# Designing a nanobody against CsgE

The target is CsgE from Salmonella typhi, a component of the machinery that exports and assembles curli fibres. The site spans several strands, neighbouring loops and a helical surface, mixing aromatic side chains with polar and charged ones.

Target sequence: NEVEVEVPGLLTDHTVSSIGHEFYRAFSDKWESEYTGNLTINERPSARWGSWITITVNQDVIFQTFLFPMKRDFEKTVVFALAQTEEALNRRQIDQTLLSTSDLARDEF

Starting nanobody (VHH): EVQLVESGGGLVQPGGSLRLSCAASGFTVVNPVESWVRQAPGKGLEWVATIIDHLDRTDYVDSVKGRFTISRDNAKKSLYLQMNSLRAEDTAVYYCAKPLGWDSEPIFHYRGQGTLVTVSS

The two are predicted to dock like this:
């Protein structure tokens, strides 16, 4: 059986503030990736520098930045996060493939 | 391997200027936030300035506003701190840093020994 059922990736909202939830919704609405694993968007509100946003794969952080409520900054952050998260996921899968190939080629314990 | 290498420190008289540089490599986490922090003799770590590359956003501790300028050269992948009108209280070891997390205080990642700035007559 070579037919595989494509399972869409899960995007989990672990944000806590209203601006964090807005970020999650904006990201989620535009997220179009073939990545099938779980992504989580996390937030740590900060009194000084807006919110600290992290995007994780199985608890590994792959993207992080500050999120500010001003409309221009907010929109730029969503666009940046979408592009950089896709690129980071692609790089992560390539590294996993290369590591597996390298392990097979090594003469080690 | 994450490496951060600071340079450009030295001895300067009050009112003088210095330009610090930072080269970074080996980061696997996407983090466009870059900072300078400093540690004066016998004191804790103090945040000095932050730049967020894609937002053209900078911020500074009040004591350096108008005197220090943080900037980045994307072509050289270098972070800079231009320090003008230096004062004795600016004497410190300066480090470039990226946040690794954030609670009530920023948690910064940096490497190397920093670069010493001494402002003295």
């Amino acid at each position: 059986n070579e037919v595989e059922v494509e399972v869409p990736g899960l995007l989990t909202d672990h944000t806590v503030s209203s601006i964090g939830h807005e970020f999650y919704r904006a990201f989620s609405d535009k997220w179009e990736s073939e990545y099938t694993g779980n992504l989580t968007i996390n937030e740590r509100p900060s009194a000084r520098w807006g919110s600290w946003i992290t995007i994780t794969v199985n608890q590994d952080v792959i993207f992080q930045t500050f999120l500010f409520p001003m409309k221009r900054d907010f929109e730029k952050t969503v666009v940046f996060a979408l592009a950089q998260t896709e690129e980071a996921l692609n790089r992560r899968q390539i590294d996993q493939t290369l590591l597996s190939t390298s392990d097979l080629a090594r003469d080690e314990f | 391997e994450v490496q951060l290498v600071e340079s450009g420190g030295g001895l300067v008289q009050p009112g003088g200027s210095l330009r610090l540089s930072c080269a970074a490599s080996g980061f696997t986490v996407v983090n466009p936030v870059e900072s300078w922090v400093r540690q004066a003799p016998g004191k804790g770590l103090e945040w000095v300035a932050t730049i967020i590359d894609h937002l053209d956003r900078t911020d500074y501790v009040d004591s350096v506003k108008g005197r220090f300028t943080i900037s980045r050269d994307n072509a050289k992948k270098s972070l800079y701190l231009q320090m003008n009108s230096l004062r004795a209280e600016d004497t410190a070891v300066y480090y470039c840093a990226k946040p690794l997390g954030w609670d009530s205080e920023p948690i910064f990642h940096y490497r190397g020994q920093g670069t010493l700035v001494t402002v003295s007559s």

All structures and effects on binding here are computed, and none has been measured. Residues are numbered sequentially along each chain, without an antibody numbering scheme. Each design mutates the template, meaning the best nanobody so far, whose binding loops are CDR1, CDR2 and CDR3.

## 1. Asn31Leu and Trp102Arg

What happens when Asn31Leu in CDR1 is paired with Trp102Arg in CDR3?

Prediction: The pair is expected to hurt, so the template stays. Binder residue 31 loses its contact with target Gln64, while residue 102 trades packing against target Trp52 for a salt bridge to Asp60. The nanobody shifts, and its Val30 loses a backbone hydrogen bond to target Ile62. The salt bridge apparently cannot offset these losses.

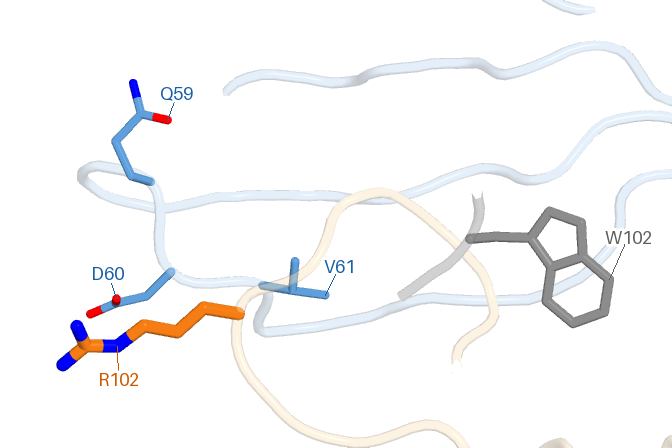
Trp102Arg near target Gln59, Asp60 and Val61 (blue), with the old side chain gray, the new one orange and the old binder laid onto the new pose. Dashes in these pictures mark polar contacts in a single prediction; the description keeps to bonds found in a majority of the models.

## 2. Trp102Arg

What does Trp102Arg do alone?

Prediction: It scores below the template and is dropped. The binder's tryptophan lay against target Trp52, whereas the arginine sits beside target Arg44, another positive charge. Binder Pro99 also loses touch with Trp52. Repulsion and lost aromatic packing probably outweigh the hydrogen bonds gained nearby.

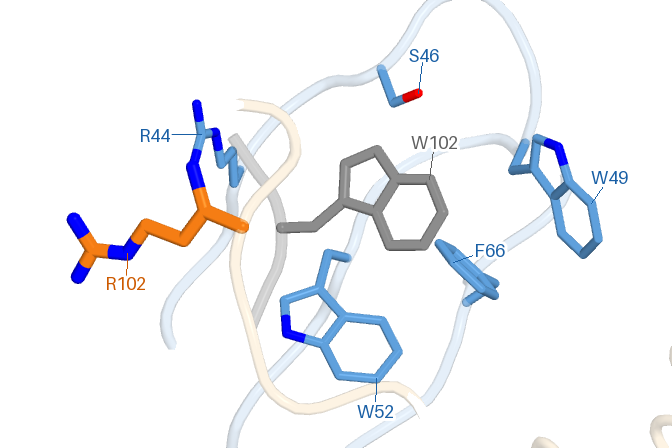
Trp102Arg with target Arg44, Trp49, Trp52 and Phe66.

## 3. Asn31Leu, Trp102Arg and Pro106Ile

How do Asn31Leu and Trp102Arg fare alongside Pro106Ile in CDR3?

Prediction: Predicted binding is reduced, and the template stands. Binder Ile106 keeps proline's contact with target Trp49 and adds Phe66. However, binder Arg102 again lies near target Arg44, and Leu31 only grazes target Gln64. The pose moves, breaking the backbone bond between binder Val30 and target Ile62.

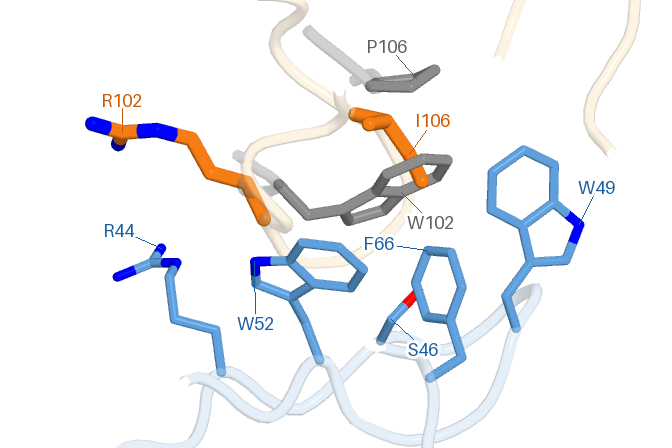
Trp102Arg and Pro106Ile with target Arg44, Trp49, Trp52 and Phe66.

## 4. Ile52Arg

What follows from Ile52Arg in CDR2?

Prediction: This mutation is predicted to be very harmful and is discarded. Binder Ile52 rests against target Phe66 and Phe68. With arginine, the nanobody cannot be placed reliably, so its new contacts are unknown. A long, charged side chain probably suits these nonpolar rings poorly.

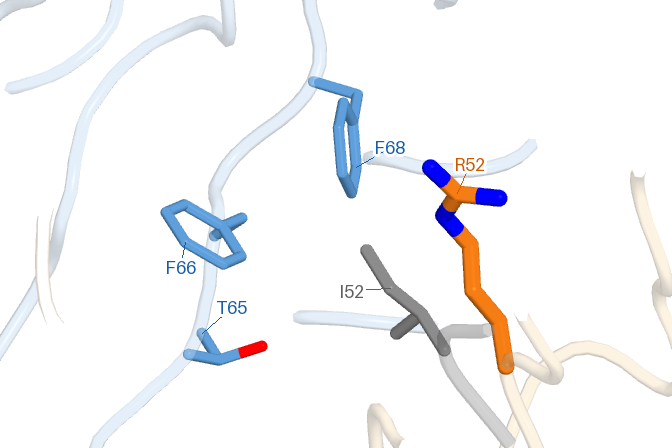
Ile52Arg with target Thr65, Phe66 and Phe68.

## 5. Asn31Phe

How does Asn31Phe, which adds a ring to CDR1, affect the design?

Prediction: It is expected to hurt, so asparagine stays. Binder Phe31 still touches target Gln64 and also reaches Phe109, as does binder Thr28. Meanwhile, binder Val30 loses its backbone bond to target Ile62 and its packing against Phe63. The ring seems to gain contacts at the expense of the loop's fit along the strand.

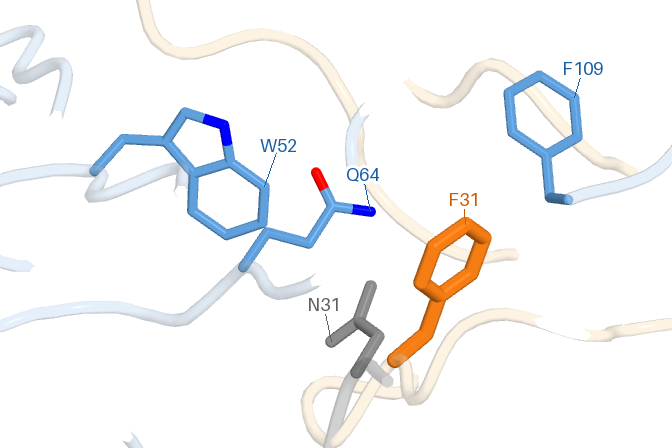
Asn31Phe with target Trp52, Gln64 and Phe109.

## 6. Val30Ser, Trp102Arg and Pro106Val

What if Val30Ser in CDR1 accompanies Trp102Arg and Pro106Val?

Prediction: Predicted binding is about unchanged, and the template is retained. Binder Ser30 preserves valine's backbone bonds to target Ile62 and Gln64, and hydrogen-bonds to Gln84, which valine only touched. Binder Val106 adds contact with target Phe66, while residue 102 leaves target Trp52 and hardly meets Arg44. The other mutations may offset the arginine's cost, but their shares cannot be separated.

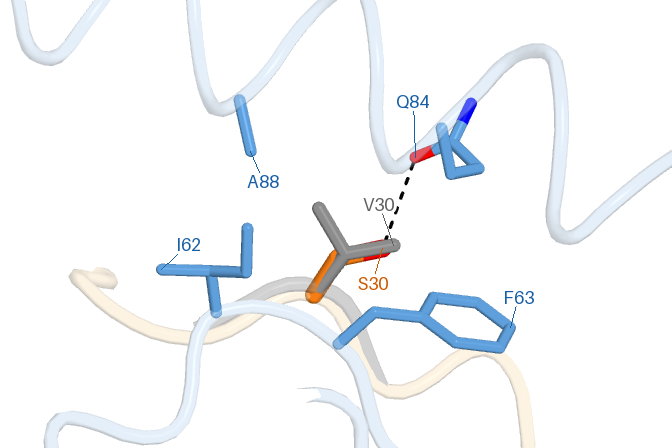
Val30Ser with target Ile62, Phe63, Gln84 and Ala88.

## 7. Val33Gln

What is the effect of Val33Gln in CDR1?

Prediction: The design scores far below the template and is set aside. Binder Val33 lies against target Phe66, and no trustworthy pose emerges with glutamine. A longer, polar side chain is probably a poor substitute for compact valine against this ring.

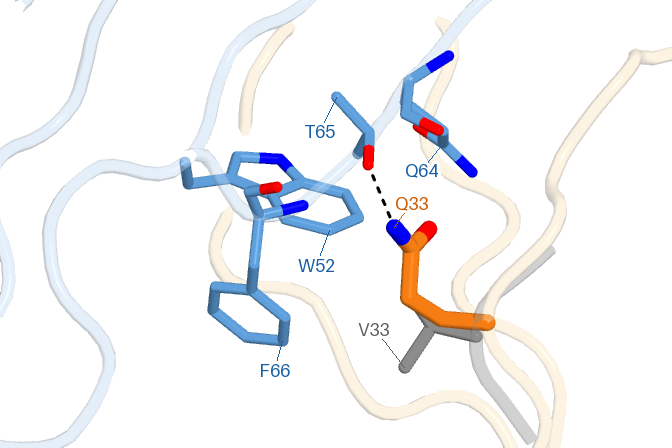
Val33Gln with target Trp52, Gln64, Thr65 and Phe66.

## 8. Val29Phe, Val30Tyr and His54Tyr

How do Val29Phe and Val30Tyr in CDR1 combine with His54Tyr in CDR2?

Prediction: Together they are expected to help, and all three enter the template. Binder Phe29 touches the same strand residues as valine did. Tyr30 gains target Phe80 but gives up the backbone bonds to Ile62 and Gln64. Where binder His54 touched only target Phe80, tyrosine also packs against Lys76 and Thr77 and hydrogen-bonds to Thr65 and Thr77. Linking helix and strand this way could explain the gain, though no design isolates it.

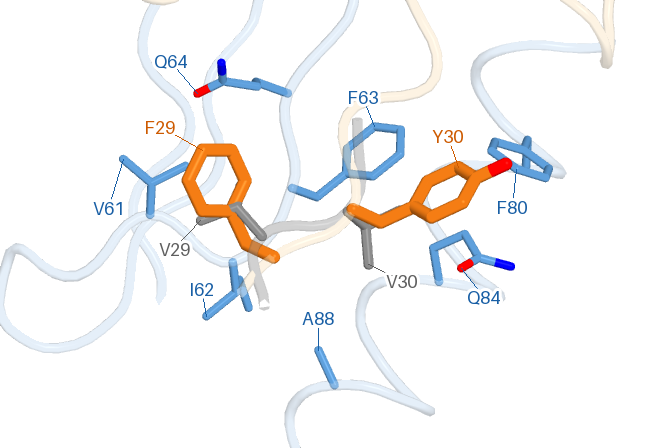
Val30Tyr and Val29Phe with target Val61 through Gln64, Phe80 and Gln84.

## 9. Ile52Met, Tyr54Ser and Pro106Tyr

What comes of Ile52Met and Tyr54Ser in CDR2, plus Pro106Tyr?

Prediction: Predicted binding is greatly reduced, and none is kept. In the template, Ile52 meets target Phe66 and Phe68, Tyr54 spans helix and strand, and Pro106 has no lasting contact. The mutant's pose is too uncertain to interpret. Disturbed CDR2 packing is a plausible cause, but no single mutation can be blamed.

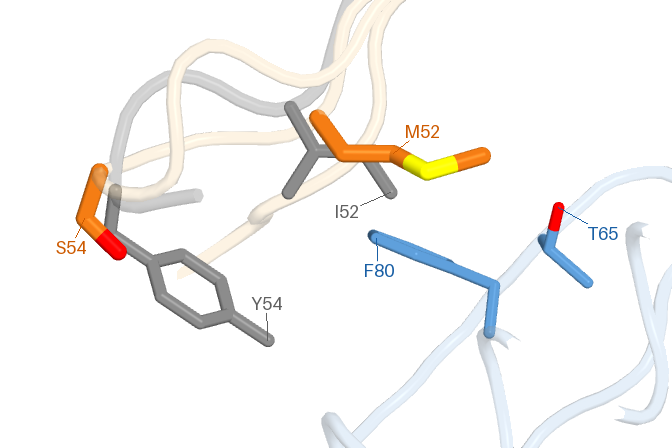
Tyr54Ser and Ile52Met with target Thr65 and Phe80, the old binder laid onto the new pose.

## 10. Tyr30Ser

What does shrinking a CDR1 side chain through Tyr30Ser do?

Prediction: The mutation is predicted to be helpful and joins the template. Binder Ser30 gives up tyrosine's contacts with target Phe80 and Gln84, keeps Phe63, and restores the backbone hydrogen bond with Gln64. Removing the ring may let the two backbones pair more comfortably.

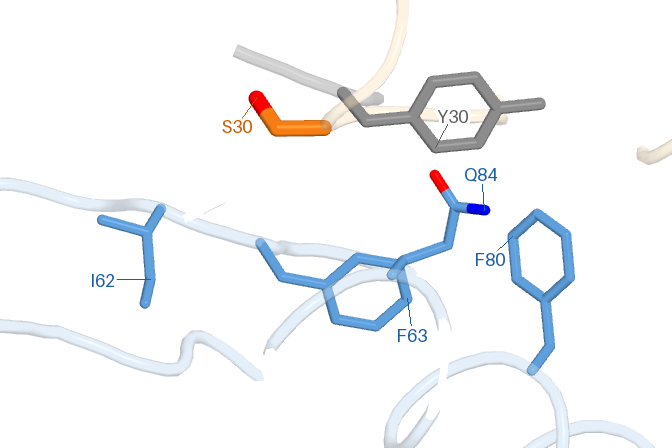
Tyr30Ser with target Ile62, Phe63, Phe80 and Gln84.

## 11. Leu100Glu and Trp102Met

How does the design respond to Leu100Glu and Trp102Met in CDR3?

Prediction: The pair is predicted to be harmless but no better, so it is not adopted. Binder residue 100 loses its backbone bonds to target Arg44 and Trp52 and just brushes Gln64. Residue 102 moves from target Trp49 and Phe66 to Asn42, Thr56 and Val61. In the shifted pose, gains such as a salt bridge from binder Glu105 to target Arg44 may balance lost CDR1 contacts.

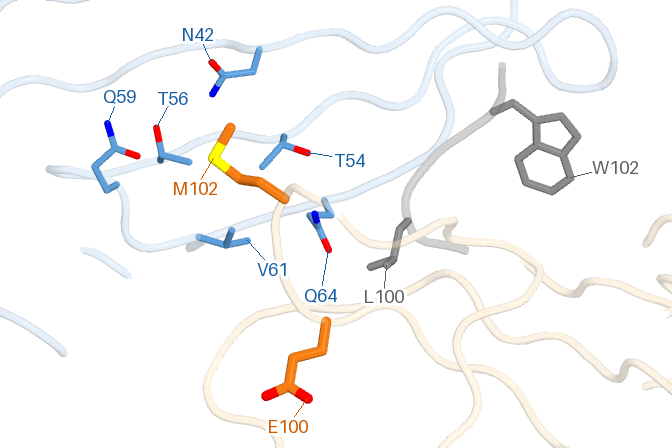
Trp102Met and Leu100Glu with target Asn42, Thr56, Val61 and Gln64, the old binder laid onto the new pose.

## 12. Ser30Arg

What happens when Ser30Arg puts a charge in CDR1?

Prediction: It scores about level with the template, which keeps serine. Binder Arg30 exchanges contact with target Phe63 and the Gln64 backbone bond for a hydrogen bond to Gln84 and a salt bridge to Glu87. It also approaches the target's positive Arg91, so gains and costs appear to cancel.

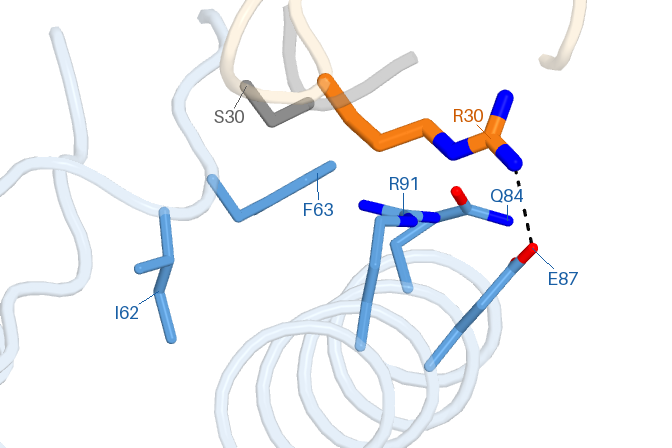
Ser30Arg with target Phe63, Gln84, Glu87 and Arg91.

## 13. Leu100Gln and Trp102Val

What do Leu100Gln and Trp102Val do in CDR3?

Prediction: Predicted binding is improved, and this becomes the template. Binder Gln100 lacks leucine's backbone bonds and only skims target Trp52 and Gln64. Binder Val102 now supplies a backbone bond to target Arg44, keeps Phe66 and swaps Trp49 for Trp52, while binder Pro106 picks up Trp49. Compact valine may help the loop settle among these rings, although the glutamine could also contribute.

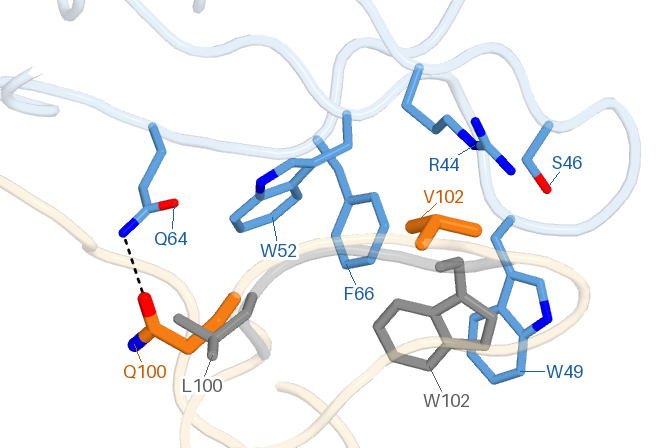
Trp102Val and Leu100Gln with target Arg44, Trp49, Trp52, Gln64 and Phe66.

## 14. Ser30Leu and Pro106Leu

How do Ser30Leu in CDR1 and Pro106Leu in CDR3 fare?

Prediction: They are expected to hurt and are left out. Binder Leu30 keeps the backbone bond to target Gln64 and adds packing against Phe63, Gln84 and Ala88. Leu106 reaches target Phe66 as well as Trp49. Yet binder Pro99 loses target Trp52 and Phe66, and binder Val33 loses target Thr65, suggesting that the added bulk unsettles existing packing.

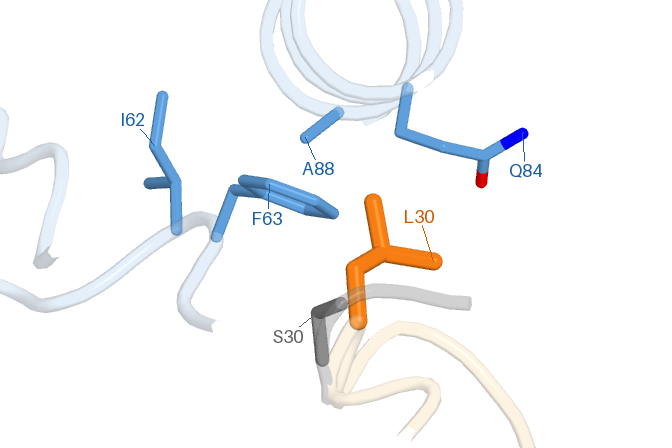
Ser30Leu with target Ile62, Phe63, Gln84 and Ala88.

## What CsgE wants from a binder

Design 13 is the best overall, with a confidently modelled interface and predicted binding far above the start. It carries Val29Phe, Val30Ser, His54Tyr, Leu100Gln and Trp102Val.

Final sequence: EVQLVESGGGLVQPGGSLRLSCAASGFTFSNPVESWVRQAPGKGLEWVATIIDYLDRTDYVDSVKGRFTISRDNAKKSLYLQMNSLRAEDTAVYYCAKPQGVDSEPIFHYRGQGTLVTVSS

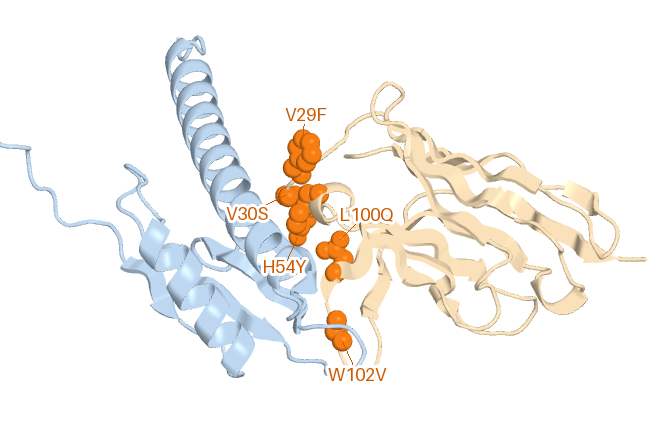
The final complex, with the target pale blue, the binder pale orange and side chains that differ from the start as orange spheres.

The predictions favor compact, nonpolar side chains against the target's aromatic rings. Binder Val33, Ile52, Pro99 and Val102 gather around target Phe66, while binder Pro32 meets Phe63 and Phe80, and binder Trp47 and Pro106 cover Trp49.

Along the helix, the favored design has Tyr54, offering both a ring and a hydroxyl, beside nonpolar Leu55 and positive Arg57, which pairs with target Asp73. At binder position 30, serine scores above tyrosine and allows backbone pairing with target Gln64, though arginine does about as well through other contacts.

The predictions argue most strongly against glutamine at binder position 33 and arginine at 52, and also disfavor phenylalanine at 31 and arginine at 102. Extra contacts seem to offer little when they displace the packing and backbone bonds already in place.